Side-chain substitutions in a nanobody against a Bacteroidota ferredoxin

The target, a ferredoxin or one domain of it: MINITIIDQDNNEHKIELDENCGLNLMEVCKTNDIDVEGVCGGMALCATCHCLVESNHKLEKKQDAEIAMLNQCFNLEKNSRLSCQIQVSKEIDGLNIRLIGDY

The starting nanobody: QVKLEESGGGLVQAGGSLRLSCAASGSISSFIWVGWFRQAPGKEREFVADIRGIAGITYYADSVKGRFTIYRDNYKNTVYLQMNSLKPEDTAVYYCNAYDLADEEEYWGQGTQVTVSS

Predicted starting complex, target first:
């Protein structure tokens, strides 16, 4: 089991315990926990609604070219920007803090 | 290797104008921004302005809003900072700054001095 923290767009903090082998990405975790995320892209097609800020110190998987291209189109882009659909649940993200900032 | 070269600094009287240039060379396709920071003697380096993403969305520090304008020329791979209505408080070394999402590296120019006399 791992623990992550998700801060939603209303600045509400959600502390979530997960099975590290659940096979979900963080966009899917938000949806299954009724955290307001419009992942209209379905995780296969990237979009700005998954835009989040990683606010903890973790070495995440390297961004693929498609993620970089989509991030370059996002508002409020920061150094710690990622797409939540590109962050897989694993033991390596235990203690992760993210802030949802996606916009339409 | 990415290189950033600033130009356009100098001495100007208060109320005057300067245009800074930042020319980028090397592999720049993954830059998420190019912009400017400044550092006055004895102070921390502070954000001035940047231009982000393919859409070219601009951001400004409150202290320069309405006086400074950032824009880019994609043909020349150059970002400009037009500085109008300059004040003595704007006196600093101005640094060009870029961030590359692909290699997660920050790049800095060598700086250009701007001096605003009263």
């Amino acid at each position: 089991m791992i623990n992550i923290t998700i801060i939603d767009q209303d600045n509400n903090e959600h502390k979530i315990e997960l099975d590290e082998n659940c096979g979900l990405n963080l966009m899917e975790v938000c949806k299954t926990n009724d955290i307001d995320v419009e992942g209209v892209c379905g995780g296969m097609a990237l979009c700005a609604t998954c835009h989040c800020l990683v606010e903890s110190n973790h070495k995440l998987e390297k961004k693929q070219d498609a993620e970089i291209a989509m991030l370059n189109q996002c508002f409020n882009l920061e150094k710690n920007s990622r797409l939540s659909c590109q962050i897989q649940v694993s033991k390596e993200i235990d203690g992760l803090n993210i802030r949802l900032i996606g916009d339409y | 290797q990415v290189k950033l070269e600033e130009s356009g600094g100098g001495l100007v009287q208060a109320g005057g104008s300067l245009r800074l240039s930042c020319a980028a060379s090397g592999s720049i396709s993954s830059f998420i921004w190019v912009g400017w920071f400044r550092q006055a003697p004895g102070k921390e380096r502070e954000f001035v302005a940047d231009i982000r993403g393919i859409a070219g969305i601009t951001y400004y520090a409150d202290s320069v809003k309405g006086r400074f304008t950032i824009y880019r020329d994609n043909y020349k791979n150059t970002v400009y900072l037009q500085m109008n209505s300059l004040k003595p408080e704007d006196t600093a070394v101005y640094y060009c700054n870029a961030y590359d999402l692909a290699d997660e590296e920050e790049y800095w120019g060598q700086g250009t001095q701007v001096t605003v006399s009263s």

The site runs from the target's K63 through a helix bearing I68, L71, N72 and Q73 into a loop bearing F75, L77, E78 and K79. Residues are numbered sequentially along each chain, not by an antibody scheme. All structures and outcomes here are computed predictions, unverified by measurement.

At the start, the binder's I32 and W33 in CDR1 cover target residues L77 to K79. In CDR2, R52 holds the target's L77 backbone and E78, I54 hydrogen-bonds to N72, and I57 rests on F75. In CDR3, Y99 and E106 meet the target's K79, while L101 and E104 meet K63. Each step alters the binder and is compared with the parent, the best design so far.

F31L+L101F gives essentially unaltered computed binding, and the parent stays. Position 31 loses only a glancing touch on target N72. The ring at 101 leaves the leucine's partners, K63, I68 and L71, for L77, E78 and K79, apparently trading one patch for a comparable one.

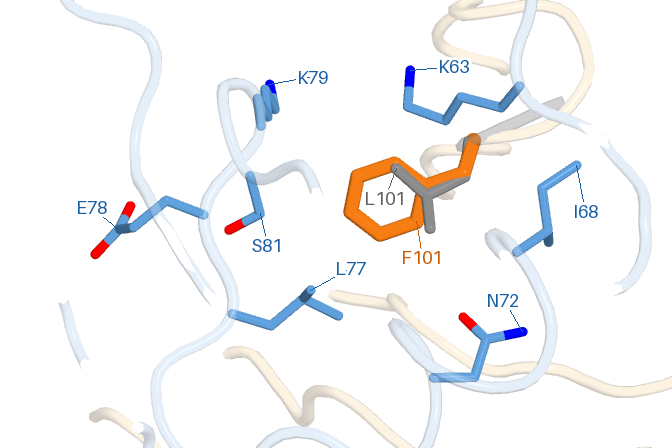
L101F near target K63, I68 and L77 to K79, with the old side chain gray, the new one orange and target residues blue. Only one of the repeated predictions is pictured each time, with dashes for its possible hydrogen bonds; only those that persist from model to model count as bonds in the text.

R52F+G53D is predicted to bind far worse than the parent, with no reliable pose. Phenylalanine cannot replace the arginine's salt bridge to target E78 or its hydrogen bond to the L77 backbone. Aspartate also adds bulk and charge beside N72, so either substitution could be responsible.

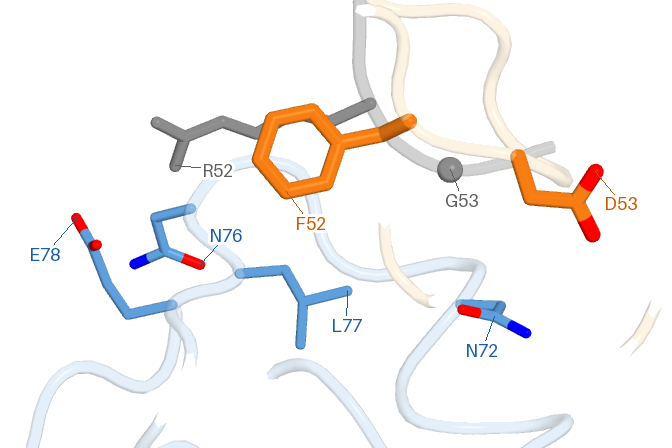
R52F+G53D with target N72, N76, L77 and E78.

W33F+A55R makes the binder a stronger predicted partner and becomes the parent. The smaller ring at 33 keeps target E78 and K79 and adds L77. R55 reaches the Q73 backbone and lies against F75, where alanine had no lasting contact. The binder's L101 also exchanges L71 for L77. Both substitutions add contacts, and their shares cannot be separated.

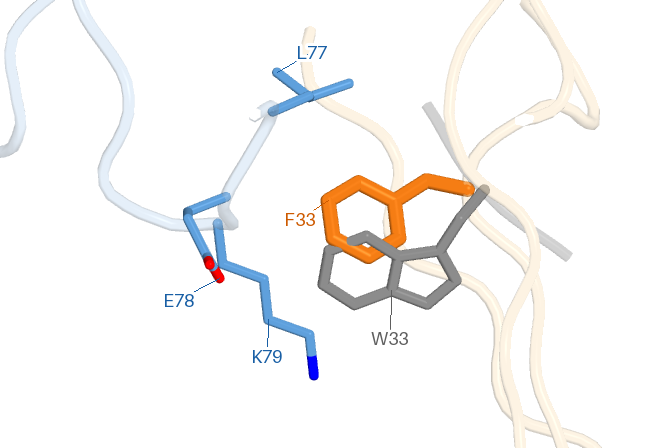
W33F with target L77, E78 and K79.

As modeled, Y59R+Y99L impairs binding severely and leaves no dependable pose. The binder's Y59 only grazes target F75 and N76, but Y99 lies along K79 and hydrogen-bonds to its backbone. Leucine has neither ring nor hydroxyl, making it the likelier culprit.

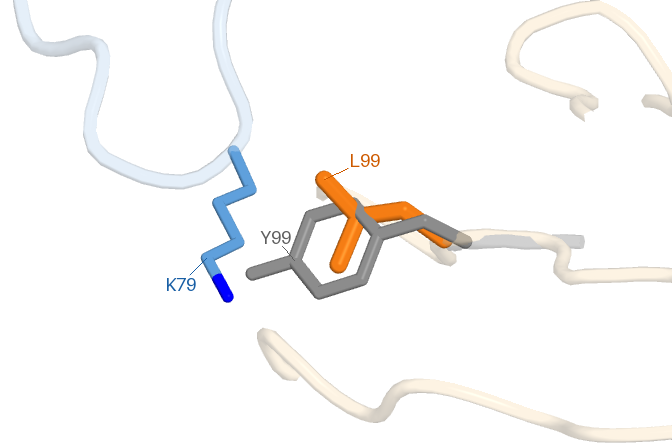
Y99L with target K79.

Computed binding is much weaker for R52M+R55F, and the placement becomes uncertain. Two uncharged side chains give up the arginines' bonds to target E78 and the backbones of L77 and Q73. Methionine retains much of arginine's length but none of its hydrogen-bond donors.

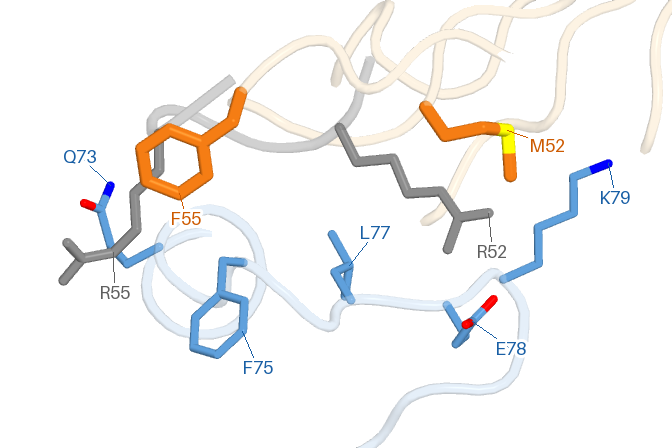
R52M+R55F with target Q73, F75 and L77 to K79.

The F33H+E104P variant is predicted to fall far below the parent, without a credible pose. Histidine puts a more polar ring against target L77 to K79. Proline removes the salt bridge to K63 and may also distort CDR3.

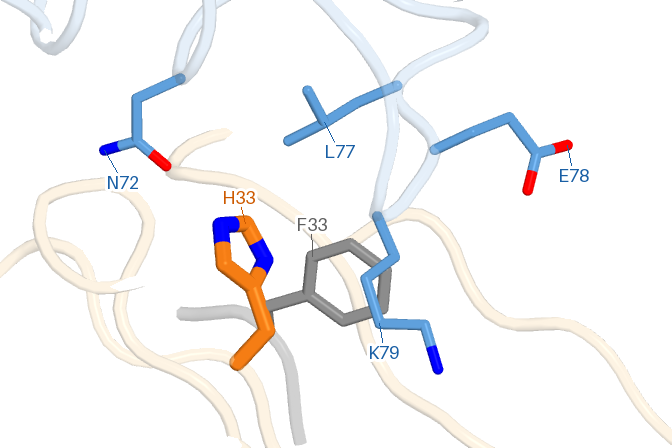
F33H with target N72, L77, E78 and K79.

I32N+E104W lowers predicted affinity. Position 32 rests on target N72 before and after. Tryptophan spreads over the target's V54, L60, K63 and R82 but forfeits the K63 salt bridge, and the binder's I57 leaves F75. The broader packing does not seem to repay these losses.

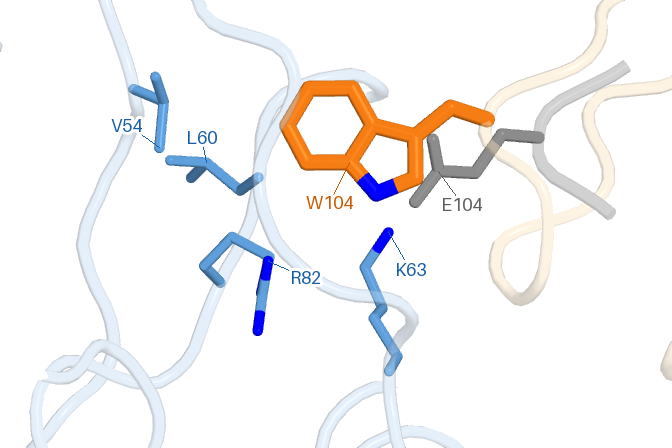
E104W with target V54, L60, K63 and R82.

F31L+I32L appears to enhance binding in the model and is carried forward. Position 31 has no lasting target contact either way, and L32 sits on N72 as isoleucine does. The visible gain is indirect, with the binder's L101 settling on I68. A small adjustment of the loops is plausible, but the contacts explain little.

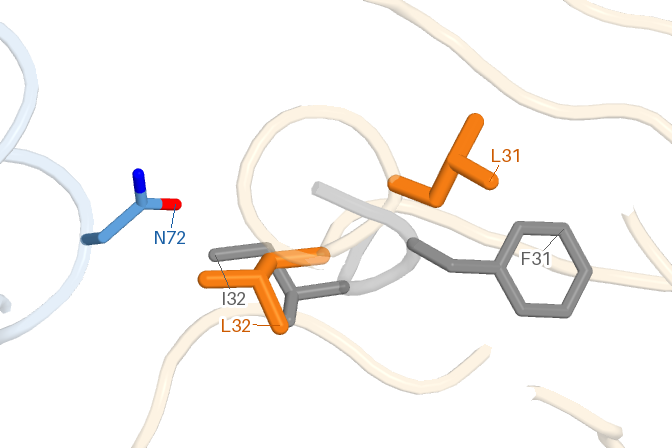
F31L+I32L with target N72.

For F33Y+Y59S, computed binding is weaker. Tyrosine keeps only target K79 of the three residues under F33, suggesting its hydroxyl fits poorly. Serine loses the hydrogen bond that Y59 makes to the F75 backbone in this parent. The binder's L32 shifts from N72 to L77 and S30 meets I68, while Y99 loses its bond to K79.

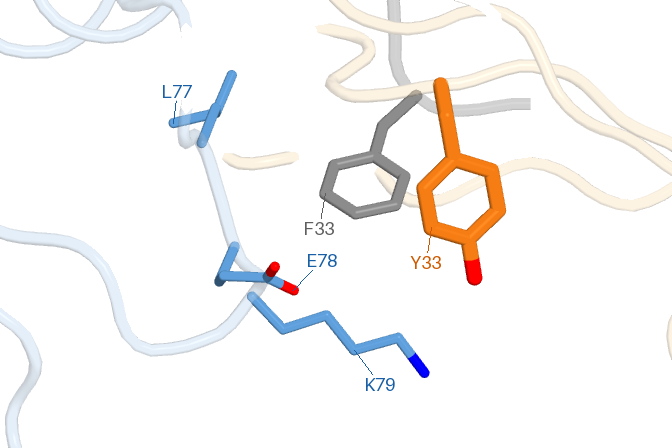
F33Y with target L77, E78 and K79.

L101H+A102F is judged far worse than the parent in predicted binding, despite added contacts. Histidine keeps target I68 and L77, meets K79, and swaps a hydrogen bond with K63 for one to the E78 backbone. F102 presses on I68, which alanine only brushes. Crowding or a partly buried polar ring could be the cost, though the contacts do not settle it.

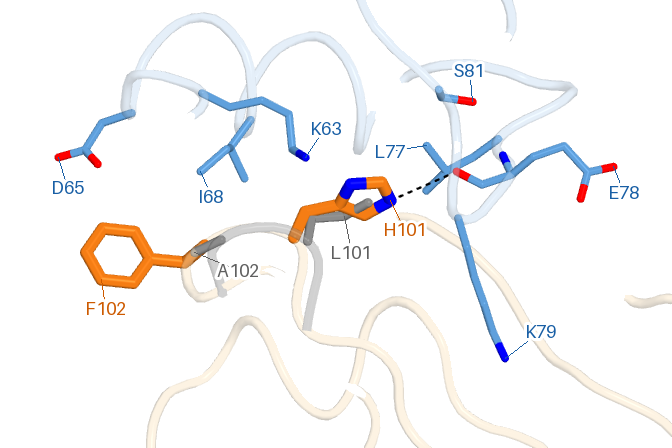
L101H+A102F with target K63, I68 and L77 to K79.

I57S+A102F also leaves predicted affinity much lower. Serine nearly loses the isoleucine's hydrophobic contact with target F75, and F102 again lies on I68. Two large losses sharing A102F suggest that bulk is unwelcome there, although it is never tested alone.

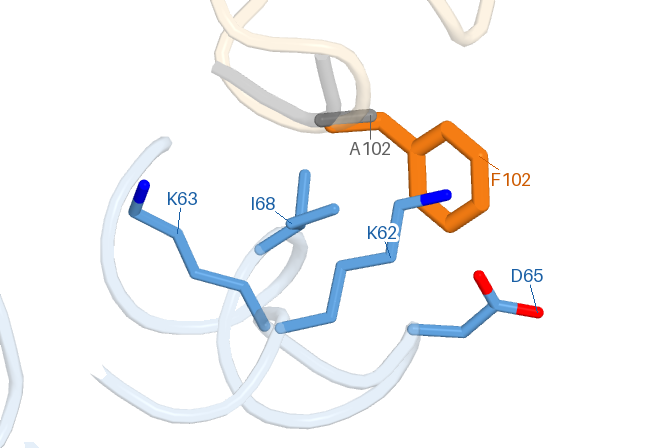
A102F with target K62, K63, D65 and I68.

Modeled binding is about unaffected by L32A+R55E, so the parent stays. Alanine only skims target N72 and L77, and glutamate gives up the Q73 hydrogen bond and F75 packing. The binder's Y59 also releases F75, and L101 releases L77. The contacts do not explain this tolerance, but it suggests that neither L32 nor R55 is essential.

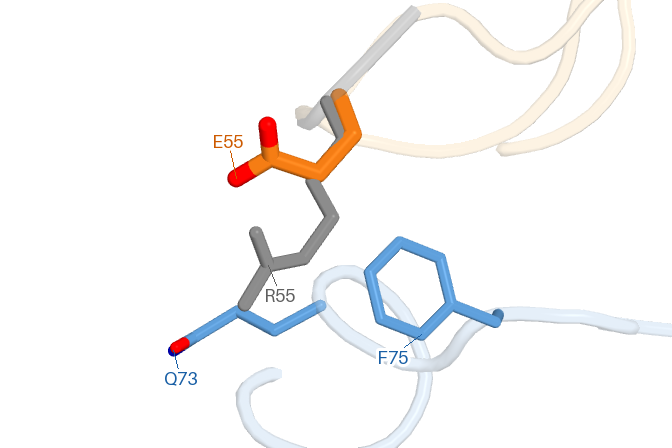
R55E with target Q73 and F75.

F33L+G53F yields much weaker computed binding. Leucine retains just a trace of the ring's contact with target K79, and F53 finds no stable partner. The binder's L32 slides from N72 to L77 and K79, while I54 and Y59 lose their hydrogen bonds to N72 and F75. Bulk at 53 may be pushing CDR2 away.

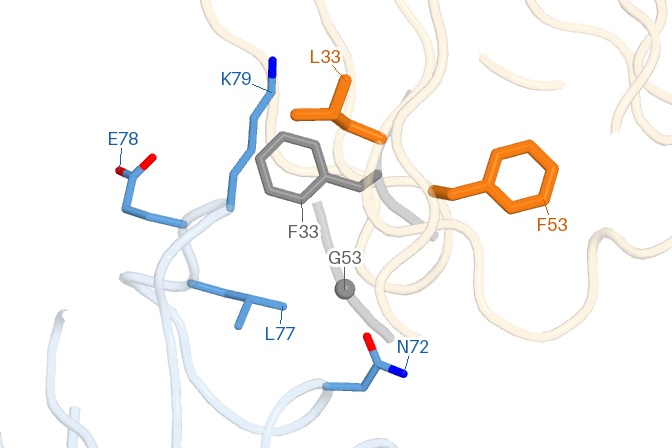
F33L+G53F with target N72, L77, E78 and K79.

The R52W+Y99W variant is predicted to bind far less well, and no trustworthy pose emerges. Tryptophan at 52 cannot pair with the charge of target E78. At 99 it stays aromatic but changes the shape and hydrogen bonding offered to K79.

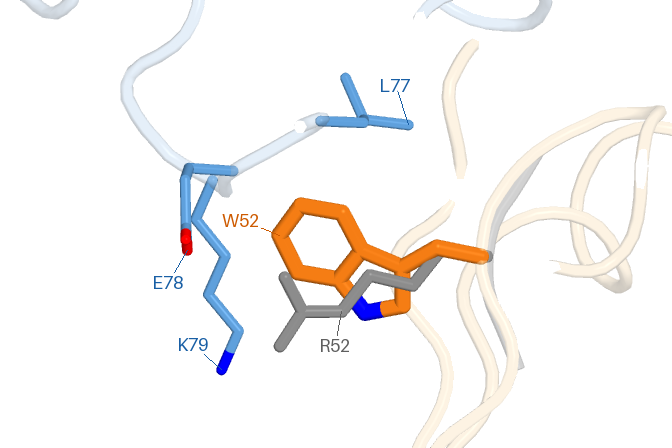
R52W, laid onto the earlier design's pose, with target L77, E78 and K79.

L101F+E106D raises predicted affinity and becomes the parent. F101 keeps the leucine's backbone hydrogen bond to target K63 and its packing on I68 and L77, and adds E78. The shorter D106 preserves the K79 salt bridge. The binder's S30 gains I68 and L32 gains I68 and L71, though Y59 and Y99 lose hydrogen bonds. L101F brought no gain in the first step, so the benefit may depend on D106 or on the changed surroundings.

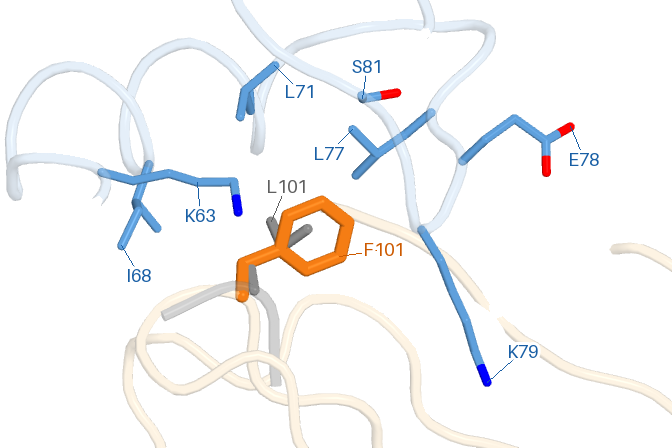
L101F with target K63, I68, L71 and L77 to K79.

In the model, S30M+G53T impairs binding greatly and leaves the pose unresolved. Methionine enlarges a small residue already against target I68. Threonine adds a branched side chain close to N72 and L77. Every replacement of G53 accompanies a large loss, hinting at a need for glycine's size or flexibility.

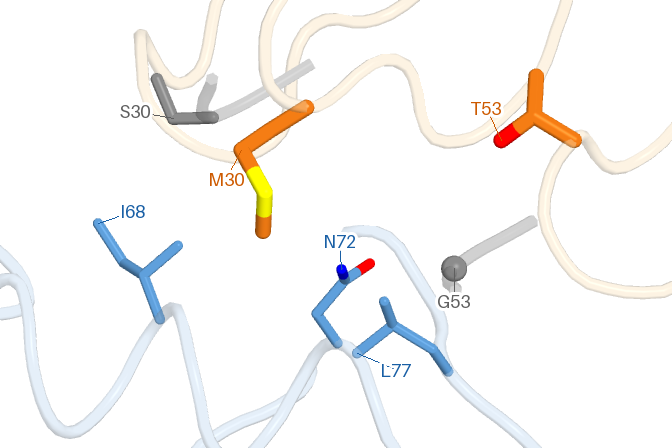
S30M+G53T with target I68, N72 and L77.

Computed binding is weaker for S30R+F101Y. Arginine keeps target I68 and adds a salt bridge to D65. Tyrosine hydrogen-bonds to the S81 backbone and lies on K63, I68 and L71, leaving L77 and E78, while the binder's L32 loses I68 and L71. The new polar bonds apparently fail to offset the disturbed packing.

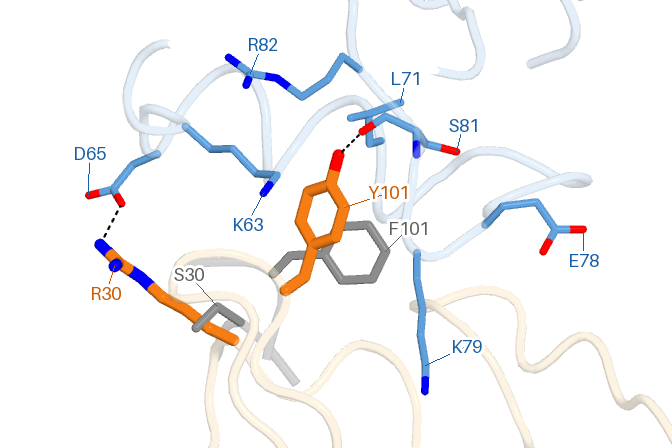
S30R+F101Y with target K63, D65, L71, E78 and S81.

The best design carries F31L+I32L+W33F+A55R+L101F+E106D and is predicted to bind far better than the start, with a confidently modeled interface: QVKLEESGGGLVQAGGSLRLSCAASGSISSLLFVGWFRQAPGKEREFVADIRGIRGITYYADSVKGRFTIYRDNYKNTVYLQMNSLKPEDTAVYYCNAYDFADEEDYWGQGTQVTVSS

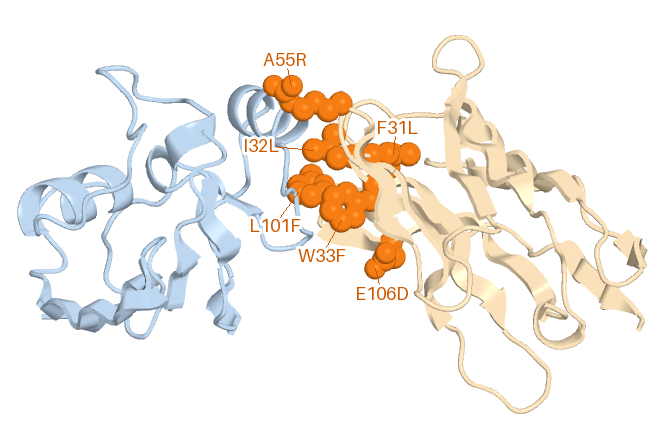
The final complex, with the target pale blue, the binder pale orange and side chains that differ from the start as orange spheres.

Because substitutions come in pairs, the preferences at single positions are inferences. The predictions favor a hydrophobic center, with phenylalanines at binder positions 33 and 101 over the target's I68 and L77 to K79, and leucine at 32 alongside. Around it they favor arginine at 52 for target E78 and the L77 backbone, tyrosine at 99 along K79, and acidic residues at 104 and 106 for K63 and K79. The binder's I54 holds target N72 through its backbone, while positions 32 and 55 seem more forgiving.

The predictions also favor keeping the binder small at 30, 53 and 102, with glycine at 53. They weigh against removing the charges at 52 and 104, replacing Y99, putting leucine at 33, or using more polar rings at 33 and 101. Extra contacts do not reliably improve predicted binding, particularly when they displace existing packing or a salt bridge.